# A nanobody against a Campylobacterales chemotaxis protein

## The starting design and how it sat

The target was a chemotaxis protein from Campylobacterales, possibly just one domain of it, and the binder was a nanobody.

Target: MAIDNSSYDSLENTYVKIQEFFDKNQLKAEHSAMIVKHEELAELLESFDVEALEEQSKDINALHKQLDEIKEVSEKIVENLNDVGDSVSSATKVASGLDEVFLKITKIIV

Starting nanobody: QVQLVESGGGLVQPGRSLRLSCAASGYTGTFARMAWYRQAPGKQRELVASINLFLITNYADSVKGRFTISRDNGKNTVYLQMNSLKPEDTAVYYCNVGRDDYWGQGTQVTVSS

All structures and binding outcomes here were computed, and none was tested by experiment. Numbering runs sequentially along each chain and follows no antibody scheme.

The nanobody lay against a largely helical surface. In CDR1, Y27 hydrogen-bonded to target K37, F31 and A32 rested on target E40, and R33 formed a salt bridge with target E43. In CDR2, N52 hydrogen-bonded to target S47, while L53 and F54 covered a hydrophobic patch including the target's L44, F48, F102 and I105. In CDR3, R99 paired with target E43 and E46, D101 lay near target E39, and Y102 leaned on target V36.

Each step changed the best design so far, called the reference, and was judged against it.

## CDR1 and the CDR3 edge near target V36

Step 1 was F31Y, and by the model's reckoning the variant was a far weaker binder than the starting design. F31 had packed against target E40, but with tyrosine the complex could not be placed reliably. The only addition was a hydroxyl, so the site may have had no room for it, or no partner to offer it.

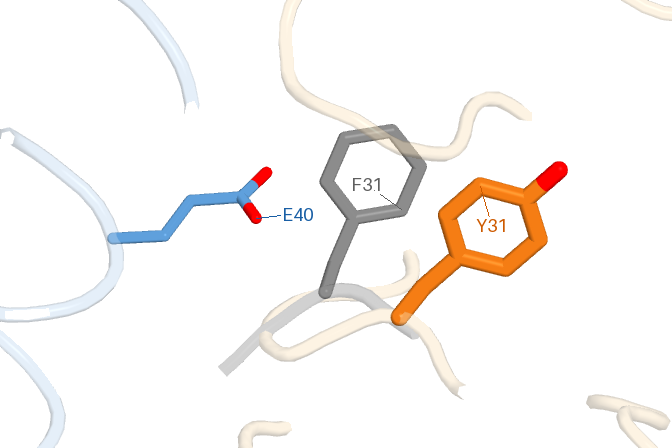
F31Y beside target E40, with the old side chain in gray, the new one in orange and the target's residues in blue. Dashes in these pictures mark polar contacts in a single prediction; a bond that most other predictions lack is treated as absent in the text.

In step 2, D101S was predicted to enhance binding. The CDR3 aspartate had held its negative charge close to target E39, whereas serine only brushed E39 and V36. Relief of that repulsion was the likely benefit. Elsewhere, binder T28 gained a hydrogen bond to target D99, and binder R33 lost its salt bridge with target E43. This variant became the reference.

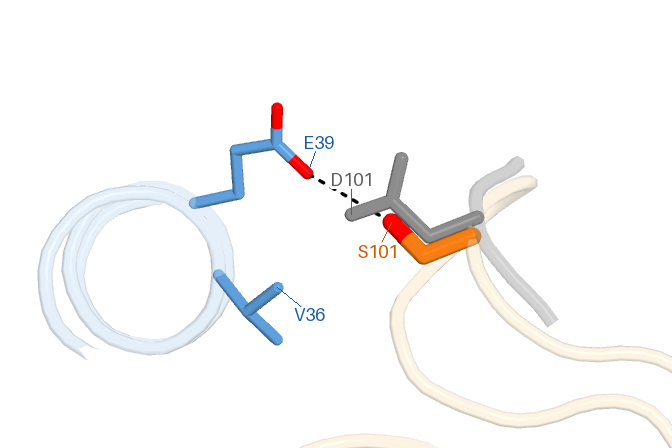
D101S with target V36 and E39.

Step 3, A32P, yielded a binder expected to grip much less firmly than the reference. A32 had hydrogen-bonded to target E40 through its backbone, and the variant had no dependable pose. Proline lacks an amide hydrogen and restricts the backbone, either of which could have undone that part of CDR1.

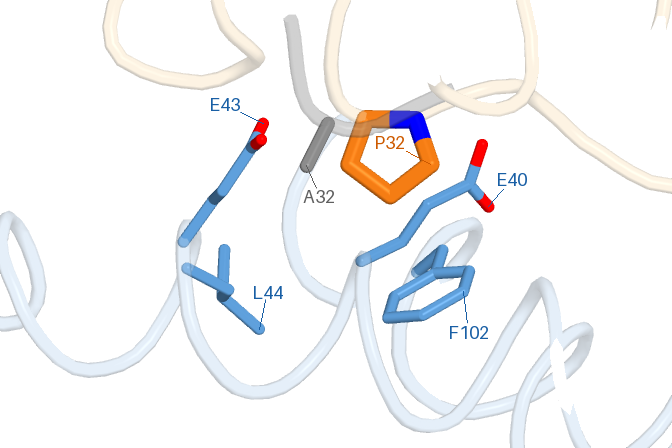
A32P with target E40, E43, L44 and F102.

With G29N, in step 4, the modelled binding was far looser, and the docking became uncertain. G29 in CDR1 had only grazed target K37 and D99, so lost contacts explained little. Glycine may have allowed a turn or a close approach that asparagine could not.

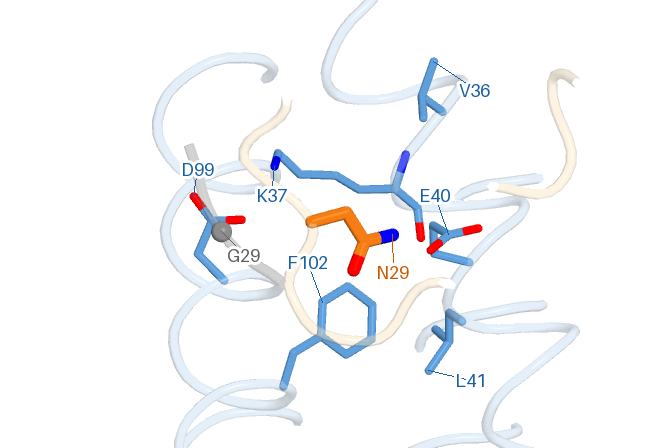
G29N, laid onto the earlier design's pose, with target V36, K37, E40, L41, D99 and F102.

Step 5 set Y27M against the reference, and the predicted advantage went to the reference. Methionine still packed on target K37 but could not make tyrosine's hydrogen bond to it. The cost may have come from that bond, or from trading a flat ring for a flexible chain.

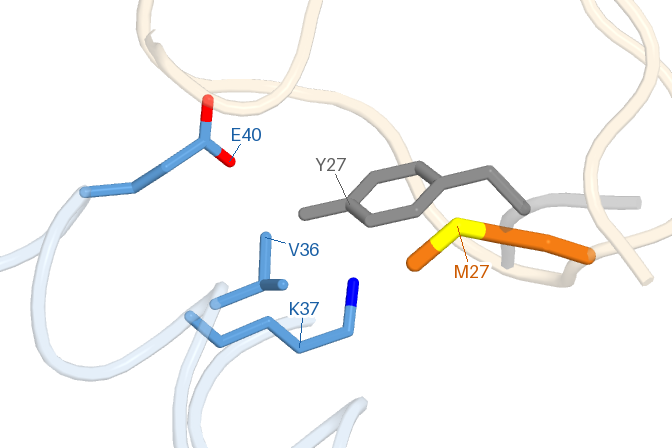
Y27M with target V36, K37 and E40.

Step 6 combined L53Y and S101W, giving what the model judged a much weaker binder. Binder L53 had packed on target F102 and I105, and S101 had skimmed target V36 and E39. With both enlarged, no convincing complex emerged. Crowding was plausible at either site, and the two could not be separated.

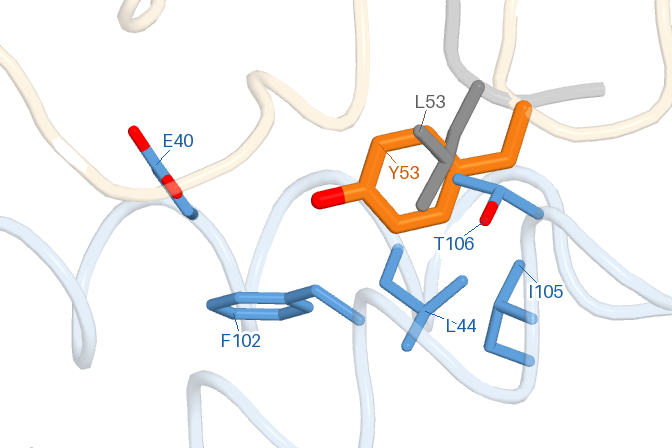
The binder's L53Y with target E40, L44, F102, I105 and T106.

According to the model, F31H in step 7 sharply diminished binding. Like tyrosine, histidine left the nanobody without a trustworthy pose, where phenylalanine had lain against target E40. One ring was larger and the other smaller, but both were more polar, suggesting that this position needed a nonpolar ring despite its acidic neighbor.

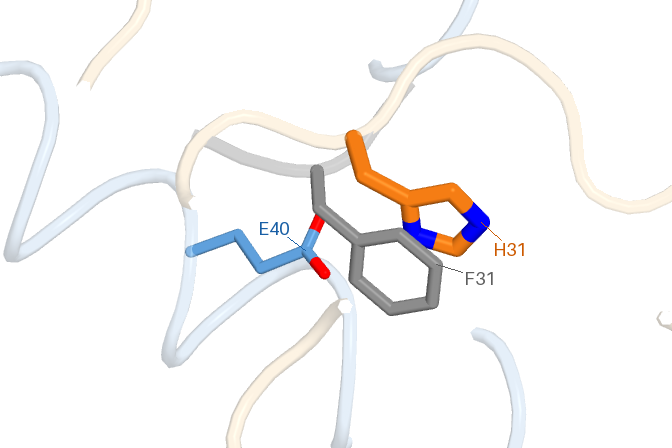
F31H beside target E40.

S101A, in step 8, produced a nanobody predicted to hold the target more firmly. Alanine packed on target V36, which serine had scarcely reached, although binder N73 lost its contact with target T106. A methyl group presumably suited the valine better than a hydroxyl did. The new reference carried A101.

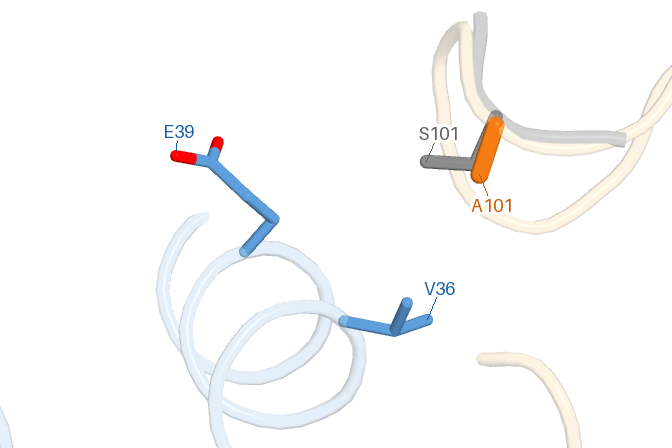
S101A with target V36 and E39.

Step 9 tried Y27W, and the computed binding was about the same as the reference's. In this reference, Y27 made only glancing contact with target V36, K37 and E40. Tryptophan packed against target A33, V36 and K37, yet the broader contact brought no clear gain, so the reference kept its tyrosine. Taken with Y27M, this hinted that a ring mattered more here than a hydroxyl.

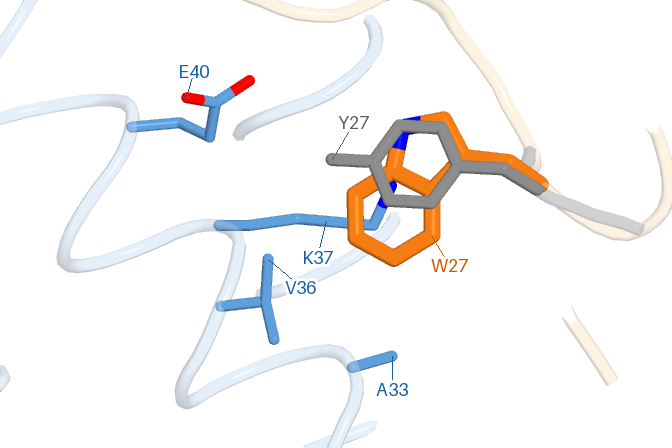
Y27W with target A33, V36, K37 and E40.

## Polar contacts around target E43, S47 and D99

Step 10 paired I56R with R99L, and the model rated the variant far weaker. At position 56 in CDR2, either side chain merely grazed the target near S47. Binder R99, however, had formed salt bridges with target E39, E43 and E46, whereas leucine could only pack on E39 and E43. Binder L53 gained contact with target L44, and binder T28 lost its bond to target D99. Removing a positive charge from so acidic a surface was the likelier cause, though neither change was tested alone.

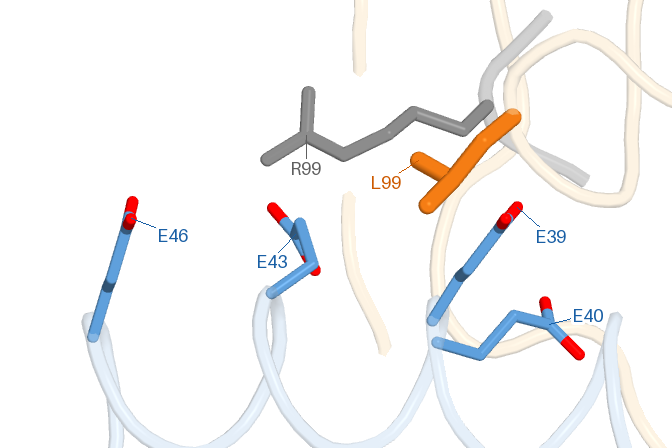
R99L with target E39, E40, E43 and E46.

In step 11, N52D was predicted to reduce binding. The CDR2 asparagine had hydrogen-bonded to target S47, but aspartate hardly touched it, and the bond from binder T28 to target D99 also disappeared. Aspartate keeps the shape but loses the amide donor, and its charge was probably unwelcome on this acidic face.

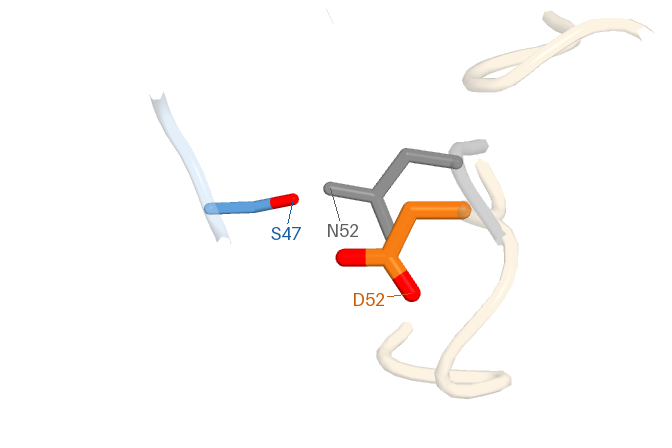
N52D beside target S47.

R33A and I56T together, in step 12, gave a far less firm modelled grip. Binder R33 had packed on target E43, while alanine made a backbone hydrogen bond to target E40 instead. Position 56 stayed marginal beside target S47. Nearby binder residues picked up packing on target E40, L44 and F102, but binder T28 lost its bonds to target K37 and D99. CDR1 seemed to have resettled, perhaps for want of the arginine, although I56T could have contributed.

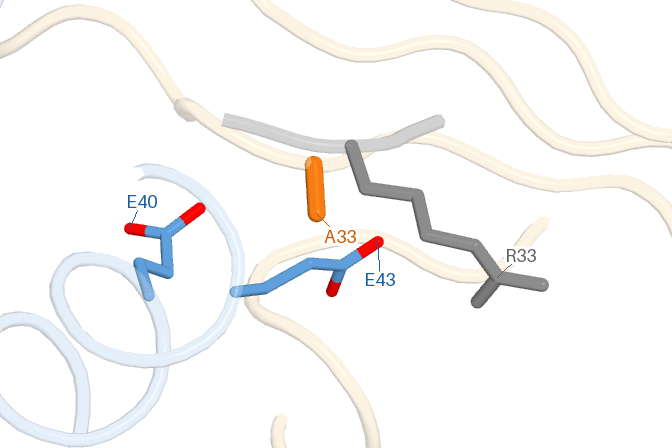
R33A with target E40 and E43.

With T28Q, in step 13, the nanobody was expected to bind more loosely. Glutamine preserved this CDR1 position's backbone hydrogen bond to target K37 but lost the bond to target D99. Threonine's short side chain apparently put its hydroxyl at a distance that the longer glutamine could not match.

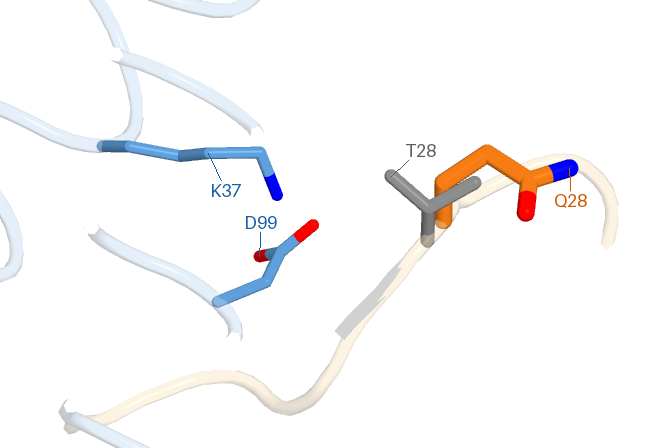
T28Q with target K37 and D99.

## The hydrophobic patch and the helix beside it

Step 14 compared Y27W plus A32F with the reference, and the prediction favored the variant. W27 again packed on target A33, V36 and K37. F32 kept the backbone bond to target E40 and extended its packing to target E43 and L44, while binder L53 shifted from target I105 to T106. Since Y27W alone had been neutral on the same reference, the gain probably came from the phenylalanine reaching the hydrophobic patch, possibly with help from W27. Both changes were carried forward.

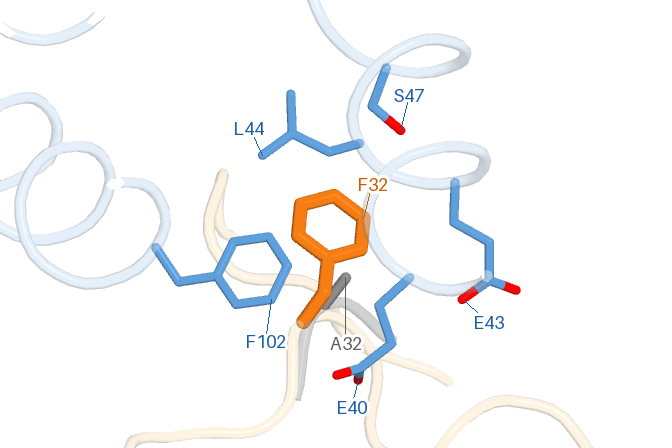
A32F with target E40, E43, L44, S47 and F102.

Step 15, L55M, was by the model's estimate about as good a binder as the reference. The CDR2 leucine had packed on target I109, which methionine only brushed, and binder F54 lost contact with target L44. These losses had no evident cost, suggesting some tolerance at this edge of the patch. L55 was retained.

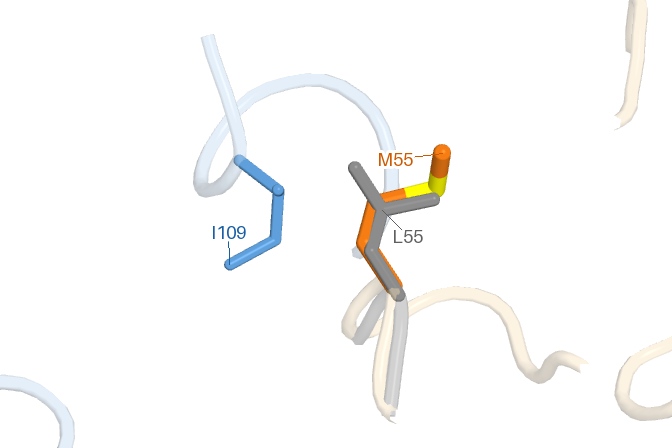
L55M beside target I109.

In step 16, G98H with R99L was predicted to weaken binding greatly. In CDR3, H98 packed on target V36 and E40 and hydrogen-bonded to E40, where glycine had barely reached. L99 packed on target E43, as arginine did in this reference. Despite added packing on target I105 and T106, CDR1 lost ground: W27 left target V36, T28 lost its backbone bond to target K37, and R33 left target E43. Histidine may have displaced that loop, but the missing positive charge could also have mattered.

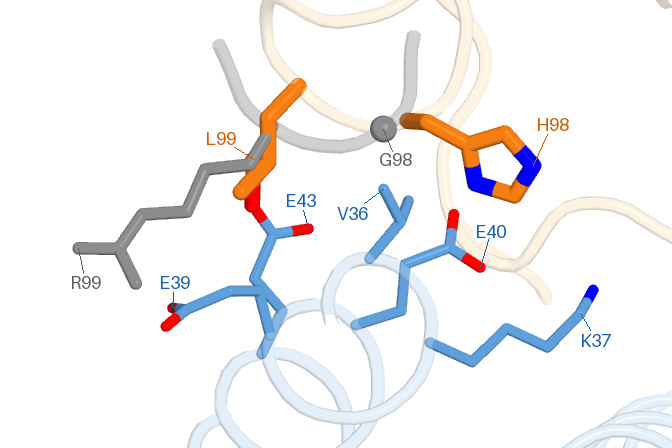
G98H and R99L with target V36, K37, E39, E40 and E43.

F31M and F54L, in step 17, yielded a much weaker computed grip and no reliable pose. Binder F31 had rested on target E40, and F54 had spanned the target's L44, S47, F48, L53, I105 and I109. Both replacements stayed hydrophobic, so ring shape or size probably mattered at one site or both.

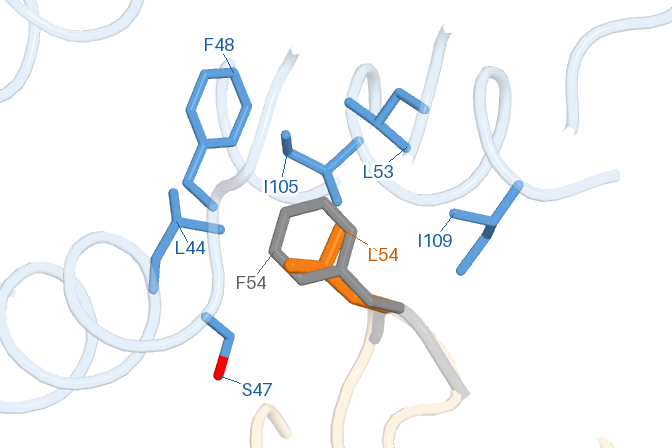
F54L with the target's L44, S47, F48, L53, I105 and I109.

With Y102W, in step 18, the predicted binding was far looser. Tryptophan packed on target V36 just as the CDR3 tyrosine had, so the local contact did not explain the drop. Binder T28 lost its backbone bond to target K37, and binder R33 came off target E43, suggesting that the larger ring had shifted the nanobody's seating.

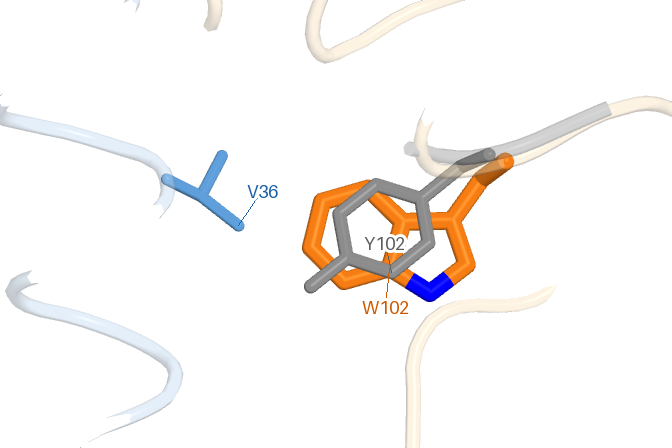
The binder's Y102W beside target V36.

Step 19 weighed G29S plus F32R against the reference, and the model favored the reference by a wide margin. G29 had only skirted target D99, while F32 had packed on target E40, E43 and L44. The variant could not be docked with confidence. Arginine might have suited the glutamates but hardly the leucine, and serine might have disturbed the loop, as suspected for asparagine. Either could have been responsible.

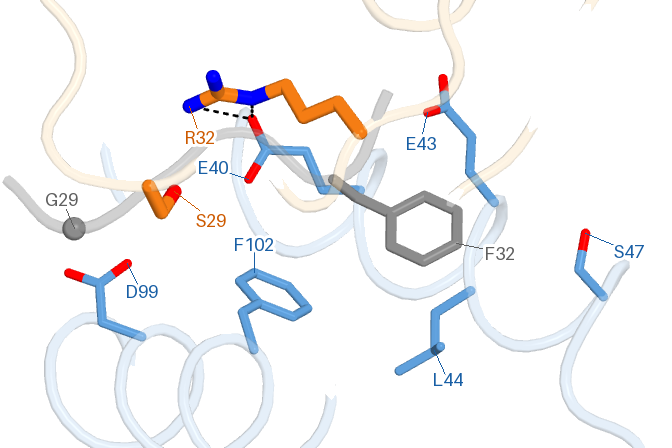
F32R and G29S with target E40, E43, L44, S47, D99 and F102.

## The complex as a whole

The best design came from step 14 and differed from the start by Y27W, A32F and D101A. It was predicted to bind far better than the starting nanobody, with a confidently modelled interface.

Final nanobody: QVQLVESGGGLVQPGRSLRLSCAASGWTGTFFRMAWYRQAPGKQRELVASINLFLITNYADSVKGRFTISRDNGKNTVYLQMNSLKPEDTAVYYCNVGRDAYWGQGTQVTVSS

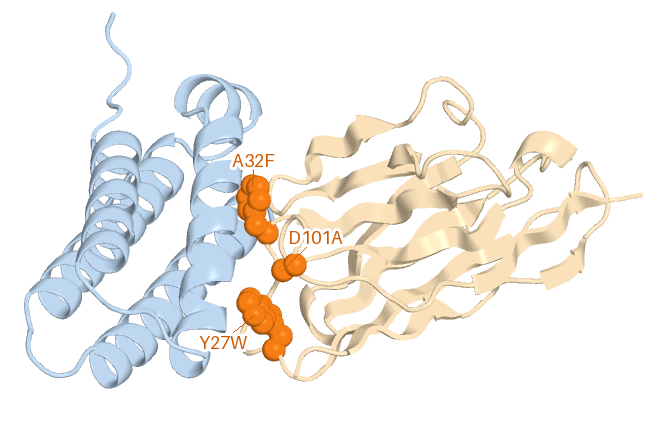
The whole final complex, with the target in pale blue, the binder in pale orange and the side chains that differ from the start as orange spheres.

## What this target wants

The predictions favored a CDR1 fitted closely to the helix carrying target K37 and E40. That meant an aromatic residue at binder position 27, threonine at 28 to reach target D99, glycine at 29, and phenylalanines at 31 and 32, with the backbone of 32 bonded to target E40.

In CDR2, the favored arrangement kept N52 on target S47 and placed binder L53, F54 and L55 on the hydrophobic patch, with methionine tolerated at 55. Beside target V36, the model preferred alanine at binder position 101 and tyrosine at 102. It also favored keeping binder R33 and R99 near target E43, although each was only replaced alongside another change.

The predictions argued against negative charge at binder positions 52 and 101, polar rings at 31, proline at 32, and extra bulk at 29 or 102. Added contacts alone were a poor guide, since several variants that gained them also lost CDR1's hydrogen bonds and were predicted to bind much more weakly.